# Reading a Nanobody Interface on an ANTAR Domain, One Mutation at a Time

The surface covered here is a small patch where helices meet short loops. Leucine side chains give it a greasy centre, acidic and basic side chains stand around them, and the tail end of the chain adds a glycine and a glutamine at one edge. A good partner must therefore satisfy oil and charge at close quarters. The patch belongs to an ANTAR domain-containing protein from Pseudomonas, a family best known for binding RNA. The binder is a nanobody, a single antibody domain that reaches its target with three loops, CDR1, CDR2 and CDR3.

All the structures and outcomes below are computed; nobody has measured how tightly any of these proteins bind.

Target sequence: MSFNSHKKKLLDETEPLSHRASHARSCALLVAQKLGLTRDDVIELVARQTGVDLHKPQSVAELLIALADLEKVRLGQ

Starting nanobody sequence: QVQLQESGGGTVQPGGSLKLSCSAAPELFSSLRSVGWFRQAPGQEREFVAGIRPEFGRTYYADSVKGRFTISRDNAMNAVYLQMNSVKAEDTAVYYCAAARVLVAKWTAESFAYWGQGTQVTVSS

Predicted starting complex, target first:
């Protein structure tokens, strides 16, 4: 699945938090592949920049903060 | 405006070793997200040699130098190094340090905004 496909499922309000979180981690993997990093590199970067731990997100609000950061990192920011 | 500064170029025999350095002012260095070494031989285009993402310590190499060259960083010294081992005549070139404040997707010269002046490496028997 593409980054945008996982993003769409992450944004799907009919899905439980655990499934939406799994799609956020898949977004992190696809960013990592684009940039020649590992998924855990990107997850650690998101945690450093936002405070959100994508292995243990506490809320949908945290996932949305992480998604915004992933979109910036995907562009090299 | 602060630039990158290369050092360590010179003449080396085939099979020998040489260490190049690239440094910047602390404020610039801390903002760099991609740092690479490029080289240009007479009559040739600049080619990628090695790259590093300082935040992660992740390194990338052109096939022609894998196993012989090592790129590394020293955050205390605000520097990136290229250790050149088992050098060959084909390694003779001007070596340039290049850097970007973004995580570059492609390790091509067009991805980099900051450049050093270059340092000559000559491999001669």
């Amino acid at each position: 699945m593409s980054f945008n496909s996982h993003k769409k499922k992450l944004l799907d309000e009919t899905e439980p938090l655990s499934h939406r979180a799994s799609h956020a981690r898949s977004c992190a993997l696809l960013v990592a592949q684009k940039l020649g990093l590992t998924r855990d590199d990107v997850i650690e970067l998101v945690a450093r920049q936002t405070g959100v731990d994508l292995h243990k997100p506490q809320s949908v609000a945290e996932l949305l903060i992480a998604l915004a950061d992933l979109e910036k990192v995907r562009l090299g920011q | 405006q602060v630039q990158l500064q290369e050092s360590g170029g010179g003449t080396v025999q085939p099979g020998g070793s040489l260490k190049l350095s690239c440094s910047a002012a602390p404020e610039l260095f801390s903002s760099l997200r991609s740092v690479g070494w490029f080289r240009q031989a007479p009559g040739q285009e600049r080619e990628f040699v090695a790259g590093i993402r300082p935040e992660f310590g992740r390194t990338y190499y052109a096939d022609s130098v894998k196993g012989r060259f090592t790129i590394s960083r020293d955050n205390a010294m605000n520097a990136v190094y290229l250790q050149m081992n088992s050098v060959k005549a084909e390694d003779t070139a001007v070596y340039y340090c290049a850097a970007a404040r973004v995580l570059v997707a492609k390790w091509t010269a067009e991805s980099f905004a900051y450049w050093g002046q270059g340092t000559q490496v000559t491999v001669s028997s």

Residues are numbered sequentially along each chain, not by an antibody scheme. In the starting model, the nanobody's CDR2 does much of the work. Arg53 and Phe56 lie against target leucines, Glu55 and Arg58 form salt bridges with target Arg48 and Asp41, and Tyr60 touches target Gly36. From CDR3, Val102 and Leu103 cover target Gly76, and Leu103 also reaches Leu35. Each design below changes the running best, which begins as this starting nanobody.

## F56L

Position 56 is in CDR2, facing the target's leucines. What happens when its aromatic ring gives way to a smaller, aliphatic leucine?

Result: F56L is expected to enhance affinity, and it becomes the running best. Phe56 rested on target Leu37, Asp41 and Leu45; Leu56 gives up Leu37 and gains Glu44. Nearby, Glu55 trades its salt bridge with target Arg48 for a hydrogen bond from its own backbone to that residue, and Arg33 loses a hydrogen bond to Gln77. A compact nonpolar side chain probably suits this spot better than a ring.

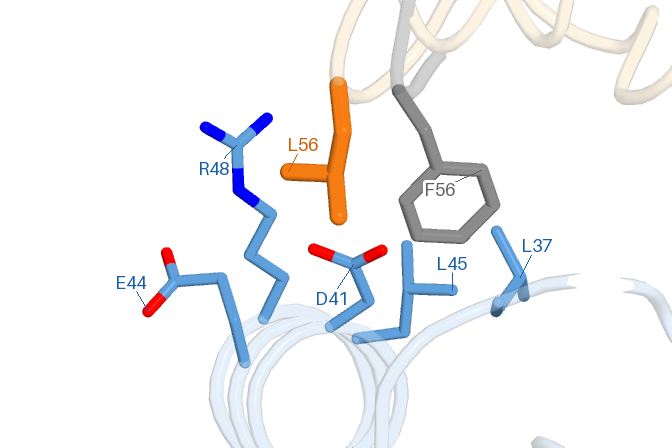
Close-up of F56L, old side chain gray and new one orange, with target Leu37, Asp41, Glu44, Leu45 and Arg48 in blue. The close-ups each come from a single predicted structure, whose polar contacts are dashed; only those that persist from model to model count as bonds in the text.

## L56D + L103I

Now a charge goes in at position 56, while Leu103 in CDR3 becomes its close relative isoleucine. Can the interface take both?

Result: the pair is expected to reduce affinity sharply, so the running best stands. Leu56 had lain against target Asp41, Glu44 and Leu45, and Leu103 against Leu35 and Val73. The model offers no trustworthy placement for the replacements. An acidic side chain beside two acidic target residues should be repelled, though the share owed to L103I is unknown.

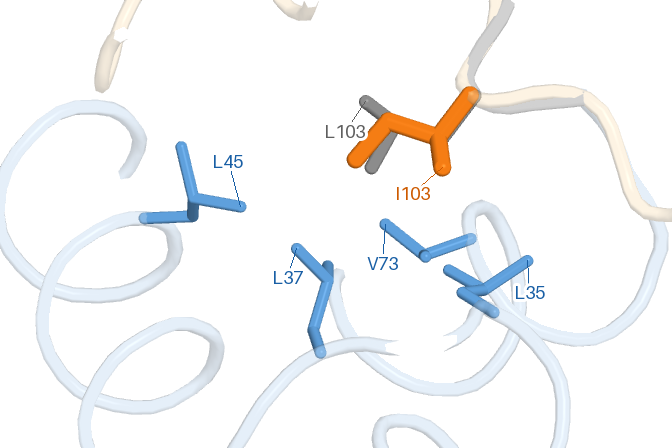
Close-up of L103I, laid onto the earlier design's pose, near target Leu35, Leu37, Leu45 and Val73.

## R58I + Y60W

Both positions are in CDR2. Could a greasy isoleucine replace the charged Arg58 while a larger ring takes over from Tyr60?

Result: affinity is expected to fall steeply, and the design is dropped. Arg58 had paired its charge with target Asp41 and leaned on Leu37; Tyr60's side chain had hydrogen-bonded to the backbone of Gly36. The new arrangement cannot be modelled reliably. Isoleucine cannot form a salt bridge, which may explain part of the loss.

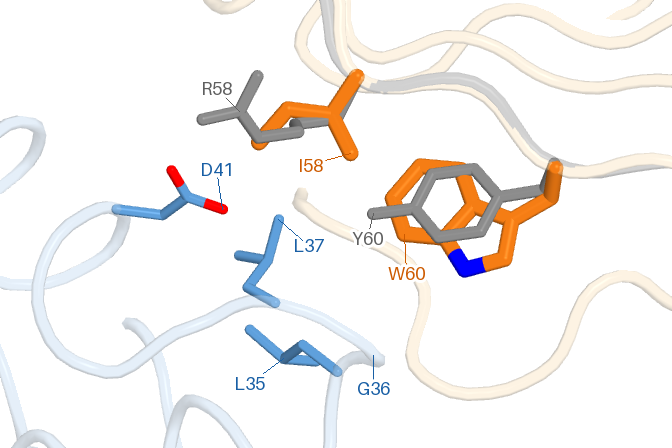
Close-up of R58I and Y60W, laid onto the earlier design's pose, near target Leu35, Gly36, Leu37 and Asp41.

## R53M + L103F

Here CDR2's Arg53 loses its charge to methionine, and CDR3's Leu103 gains a ring. Do two nonpolar replacements help on a leucine-rich surface?

Result: together they are expected to reduce affinity by a wide margin, leaving the running best unchanged. Arg53 had used its side chain to hydrogen-bond to the backbone of target Leu35 while covering Leu37, and Leu103 had touched Leu35 and Val73. With no dependable pose for the variant, the two effects cannot be separated. Methionine does lack the polar group needed for Arg53's hydrogen bond.

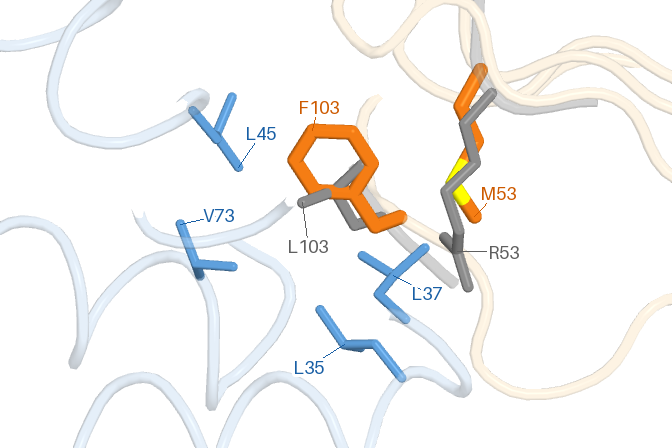
Close-up of R53M and L103F near target Leu35, Leu37, Leu45 and Val73.

## A109P

Ala109 sits in CDR3. Does a stiffer proline matter there?

Result: A109P is expected to leave affinity about where it was, and it is not carried forward. Neither the alanine nor the proline makes a lasting contact with the target, which fits the flat outcome.

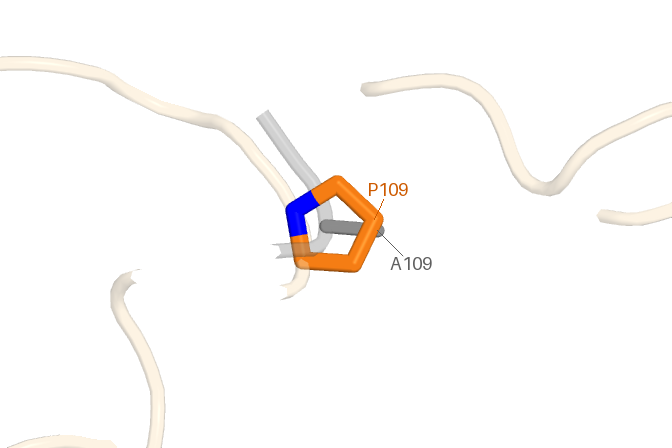
Close-up of A109P, where no target residue is close enough to be drawn.

## V102Y

Val102, in CDR3, meets the end of the target chain. Would a large, partly polar ring make more of that contact?

Result: this single mutation is expected to reduce affinity severely, so Val102 stays. The valine had touched both target Gly76 and Gln77; Tyr102 keeps only Gly76. Leu56 picks up a contact with Leu37, but that does not rescue the design. The tyrosine is probably too bulky for a spot that a small side chain fills well.

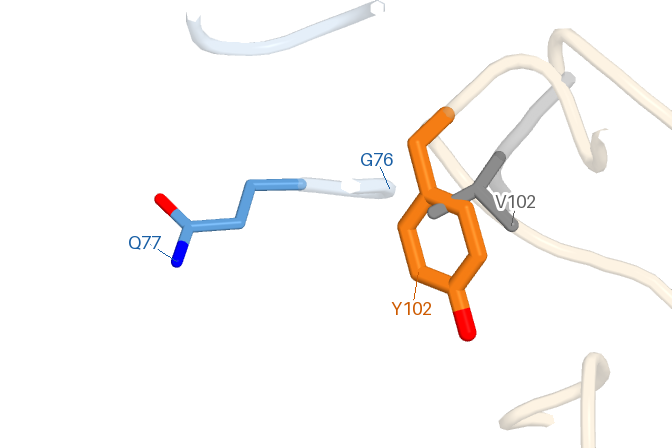
Close-up of V102Y near target Gly76 and Gln77.

## Y60F + V102F

Y60F removes only a hydroxyl group in CDR2, while V102F puts a nonpolar ring into CDR3. Is the combination tolerated?

Result: it is expected to reduce affinity heavily, and the running best holds. Tyr60 had both touched target Gly36 and hydrogen-bonded to its backbone, a bond phenylalanine cannot make. Val102 had rested on Gly76 and Gln77. The replacements have no pose worth reading, so the blame cannot be divided, though another large ring at 102 again fares badly.

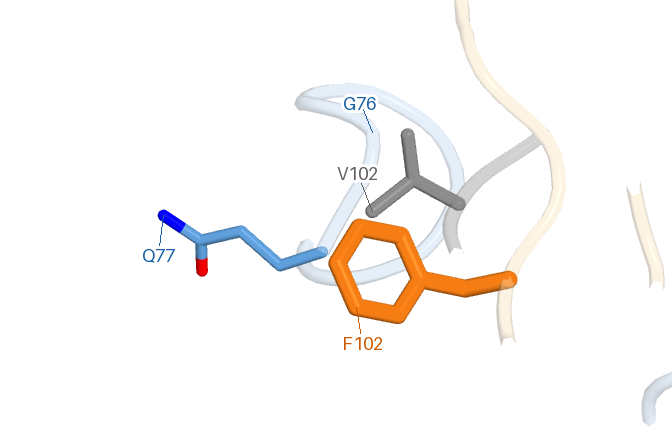
Close-up of V102F near target Gly76 and Gln77.

## Y60R + V104P

What if Tyr60 becomes a long, charged arginine and Val104, in CDR3, a rigid proline?

Result: a large drop in affinity is expected, and neither mutation is kept. Tyr60 brought its contact and hydrogen bond at target Gly36, whereas Val104 only grazed Leu35. The model cannot place the new side chains with any certainty. Swapping an aromatic side chain for a charged one beside leucines may be costly, but proline's part remains open.

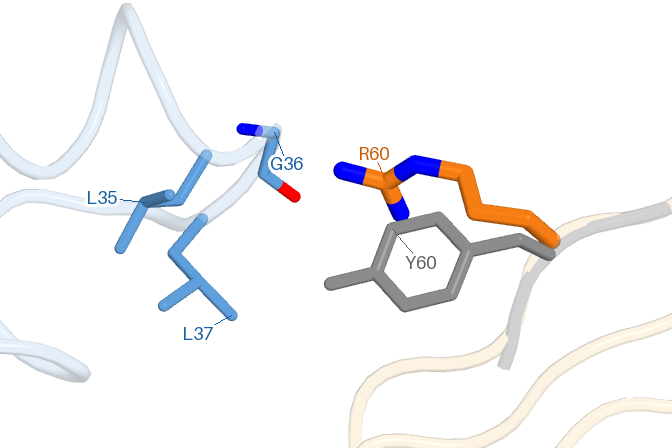
Close-up of Y60R, laid onto the earlier design's pose, near target Leu35, Gly36 and Leu37.

## R53W

Position 53 changes alone this time, from arginine to tryptophan. Does the largest aromatic side chain belong on this part of CDR2?

Result: R53W is expected to reduce affinity drastically, and Arg53 remains in the running best. That arginine held the backbone of target Leu35 through a hydrogen bond and covered Leu37. No convincing pose emerges for Trp53, so its contacts cannot be compared; sheer size is a plausible reason.

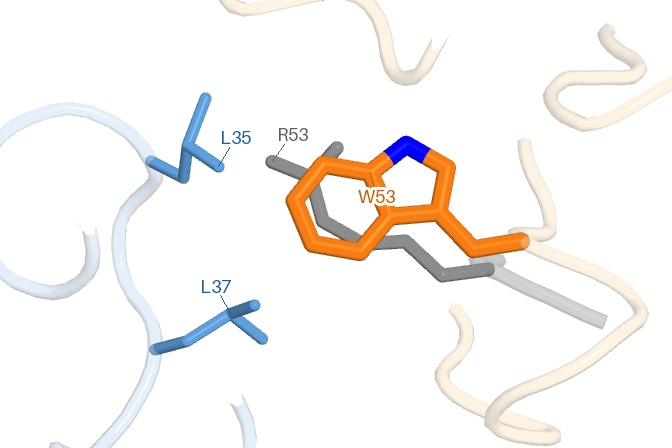
Close-up of R53W near target Leu35 and Leu37.

## R33S + L56F

One mutation shortens Arg33 in CDR1 to serine; the other returns position 56 to phenylalanine. How does the pair do against a design that already has Leu56?

Result: affinity is expected to suffer a large loss, and both are discarded. Arg33 had made only glancing contact with target Leu45, Gln49 and Val73, while Leu56 had sat firmly on Asp41, Glu44 and Leu45. The variant's pose is too uncertain to interpret. The return of the bulkier ring may contribute, but serine's effect is not isolated.

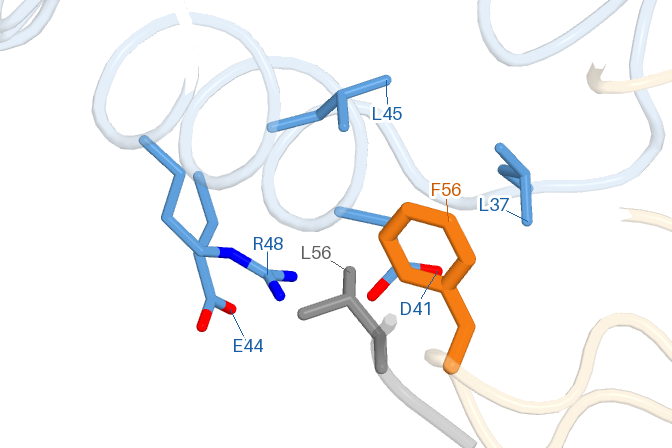
Close-up of L56F near target Leu37, Asp41, Glu44, Leu45 and Arg48.

## R58E + A105D

Two acidic residues enter, one replacing CDR2's Arg58 and the other CDR3's Ala105. Where do those negative charges land?

Result: the design is expected to bind far more weakly, so the running best is untouched. Arg58 had formed a salt bridge with target Asp41; a glutamate there would set like charges against each other. Ala105 had leaned on Lys34, a partner that might have welcomed an aspartate, yet any such gain does not save the pair. The variant's actual contacts are unresolved.

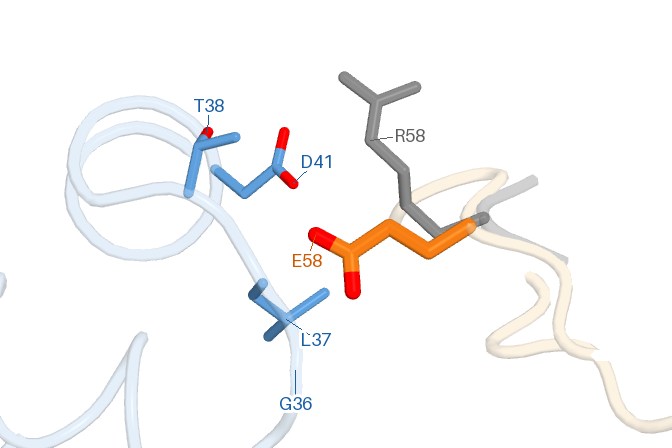
Close-up of R58E, laid onto the earlier design's pose, near target Gly36, Leu37, Thr38 and Asp41.

## R53A + R58S

Can CDR2 manage with two short side chains in place of two arginines?

Result: the double mutation is expected to reduce affinity profoundly, and it goes no further. Arg53 had supplied the hydrogen bond to target Leu35's backbone and cover for Leu37; Arg58 had supplied the salt bridge with Asp41. Alanine and serine carry no charge and have little reach, a likely source of the loss, although the model gives no firm pose to confirm it.

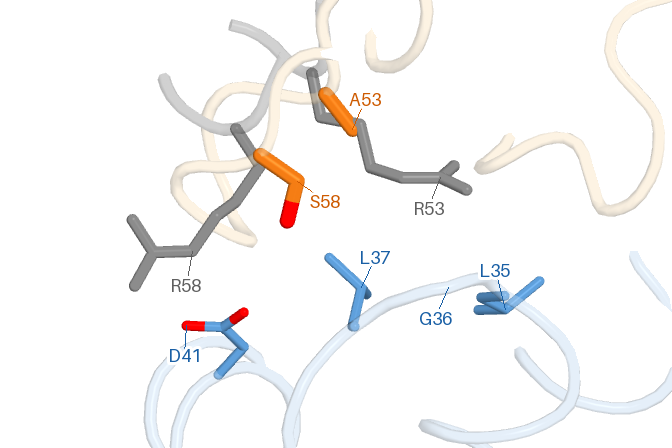
Close-up of R53A and R58S, laid onto the earlier design's pose, near target Leu35, Gly36, Leu37 and Asp41.

## R33L + L56F

Position 33 now receives a nonpolar leucine, again alongside phenylalanine at 56. Does a greasier CDR1 change the picture?

Result: it is expected to reduce affinity by a large amount, and the running best persists. Arg33's slight contacts with target Leu45, Gln49 and Val73 and Leu56's fuller ones with Asp41, Glu44 and Leu45 have no reliable counterparts in the new model. Since Phe56 is present again, nothing here judges Leu33 on its own.

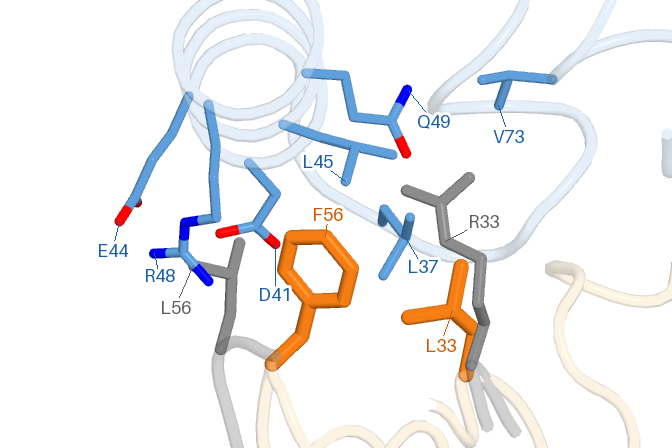
Close-up of R33L and L56F near target Leu37, Asp41, Glu44, Leu45, Arg48, Gln49 and Val73.

## L56F + A105T

Phenylalanine returns to position 56 with a different companion: threonine for Ala105 in CDR3. What does this pairing do?

Result: affinity is expected to drop markedly, far below the running best. This time the pose is readable. Phe56 regains target Leu37 and gives up Glu44, Glu55 recovers its salt bridge with Arg48, and Thr105 still touches Lys34. Leu103, however, loses Val73. These modest exchanges do not account for so large a fall.

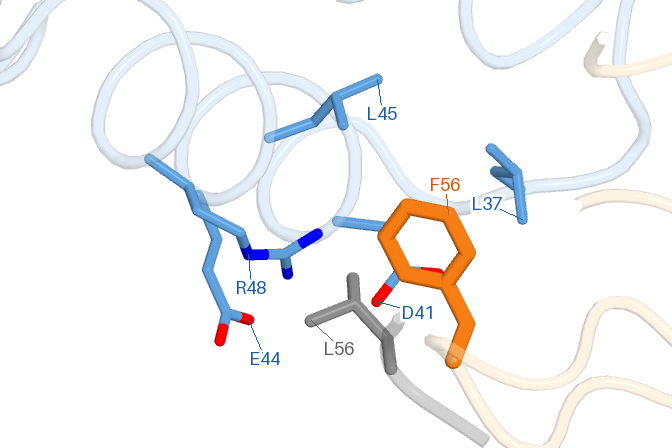
Close-up of L56F near target Leu37, Asp41, Glu44, Leu45 and Arg48.

## E55R + L103F

Glu55 in CDR2 flips from negative to positive, and Leu103 in CDR3 becomes phenylalanine. Will the surface accept the reversal?

Result: a severe loss of affinity is expected, and the running best remains. Glu55 had rested on target Leu45, with its backbone hydrogen-bonded to Arg48; Leu103 had covered Leu35 and Val73. The new side chains cannot be positioned confidently. An arginine near target Arg48 would bring like charges together, a possible cause, but L103F clouds the reading.

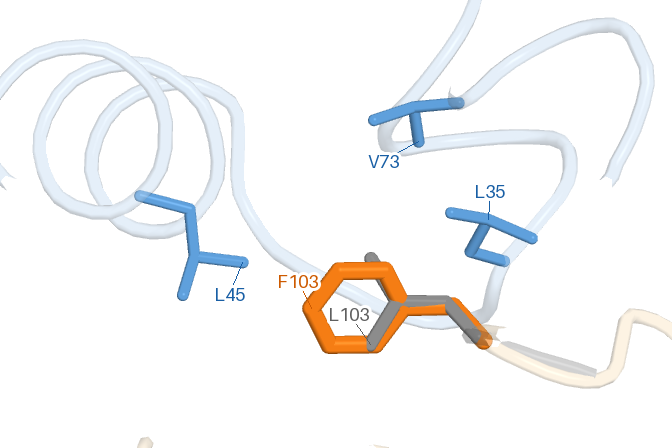
Close-up of L103F, laid onto the earlier design's pose, near target Leu35, Leu45 and Val73.

## F29Y + Y60H

Phe29 in CDR1 gains a hydroxyl group, and Tyr60 in CDR2 becomes the smaller, polar histidine. What does the target make of them?

Result: the pair is expected to enhance affinity, and both mutations join the running best. The contacts do not show why. Position 29 has no stable contact before or after, and His60 gives up Tyr60's hydrogen bond to Gly36, keeping only light touches on target Leu35, Gly36 and Leu37. Which mutation helps is unknown.

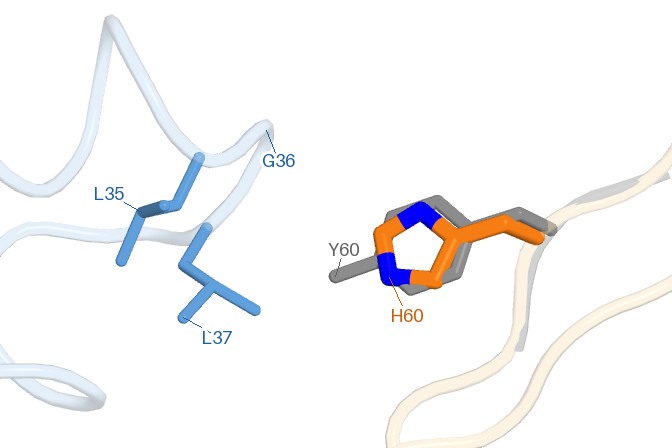
Close-up of Y60H near target Leu35, Gly36 and Leu37.

## R53Y + F112M

Tyrosine now takes position 53, offering a ring with a polar end, while Phe112 in CDR3 becomes methionine. Can tyrosine do arginine's job?

Result: the design is expected to reduce affinity greatly, so it is set aside. Yet Tyr53 keeps both the hydrogen bond to target Leu35's backbone and the contact with Leu37. Arg58 loses its contact with Asp41 beyond the salt bridge, and position 112 never holds the target. The interface leaves the size of the loss unexplained.

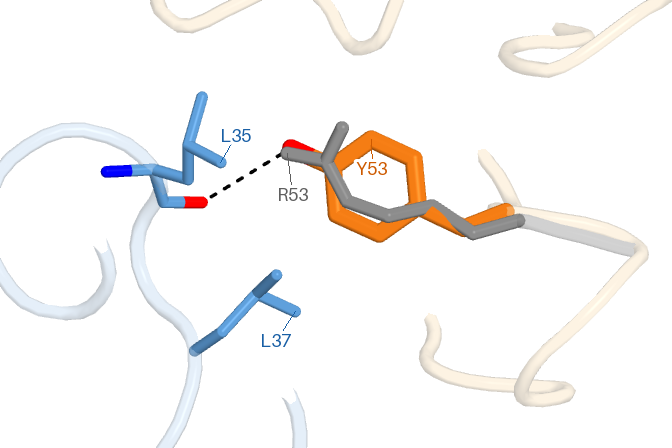
Close-up of R53Y near target Leu35 and Leu37.

## R53L + L56I

Two CDR2 positions change together: Arg53 becomes leucine, and Leu56 becomes the similarly sized isoleucine. Is a greasier loop an advantage?

Result: this design is expected to enhance affinity and becomes the running best. Leu53 loses arginine's hydrogen bond to target Leu35 but still covers Leu37, while Ile56 keeps Asp41, Glu44 and Leu45 and releases Arg48. A nonpolar side chain against Leu37 is a reasonable explanation, though the two mutations are not separated.

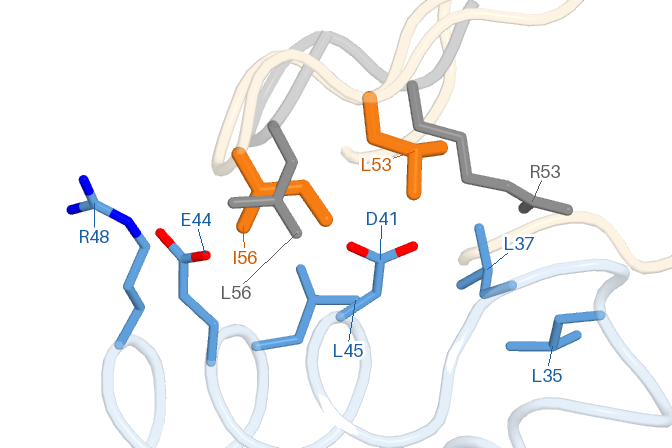
Close-up of R53L and L56I near target Leu35, Leu37, Asp41, Glu44, Leu45 and Arg48.

## The overall best design

The best design overall is the one just reached. It differs from the starting nanobody by F29Y, R53L, F56I and Y60H, and is expected to have greatly enhanced affinity.

Final nanobody sequence: QVQLQESGGGTVQPGGSLKLSCSAAPELYSSLRSVGWFRQAPGQEREFVAGILPEIGRTHYADSVKGRFTISRDNAMNAVYLQMNSVKAEDTAVYYCAAARVLVAKWTAESFAYWGQGTQVTVSS

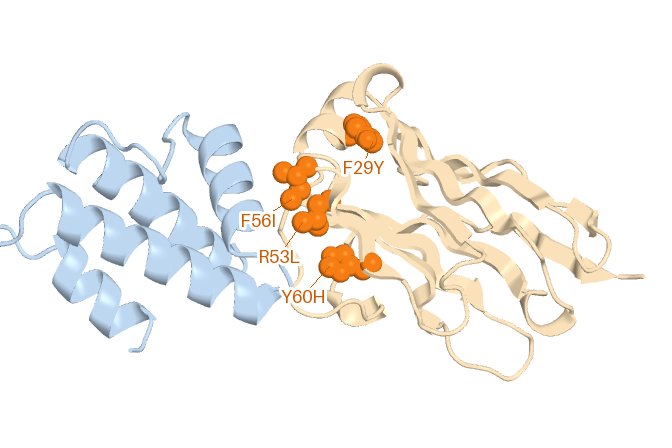
The whole final complex, target pale blue and binder pale orange, with the side chains that differ from the start shown as orange spheres.

## What this target wants from a binder

The predictions favor a CDR2 that is nonpolar at its centre and correctly charged at its edges. At position 56, a compact aliphatic side chain suits target Leu45 and the nonpolar parts of its neighbors. Leucine outranks phenylalanine when tested alone; isoleucine does well alongside R53L. Aspartate fares badly, but only in a pair.

Position 53 covers target Leu37. Leucine appears in the best design, while tryptophan alone is strongly disfavored. Methionine, alanine and tyrosine also fail, each with a partner, so being nonpolar is not a guarantee.

The charges deserve care. Arg58 keeps its salt bridge with target Asp41 to the end, and isoleucine, glutamate and serine all accompany large losses, though never alone. Glu55 is best kept too: in the final model it reaches Leu45, Arg48 and Gln49, and its one reversal of charge, paired with L103F, does poorly.

In CDR3, Val102 should stay small against Gly76 and Gln77, since tyrosine alone is costly. Leu103 fits among Leu35, Leu45 and Val73, and neither isoleucine nor phenylalanine improves on it in combination. Histidine at 60 is favored only together with F29Y, so that lesson stays tentative.

Above all, the predictions advise against bulky rings at 53 and 102 and against acidic side chains facing Asp41 and Glu44.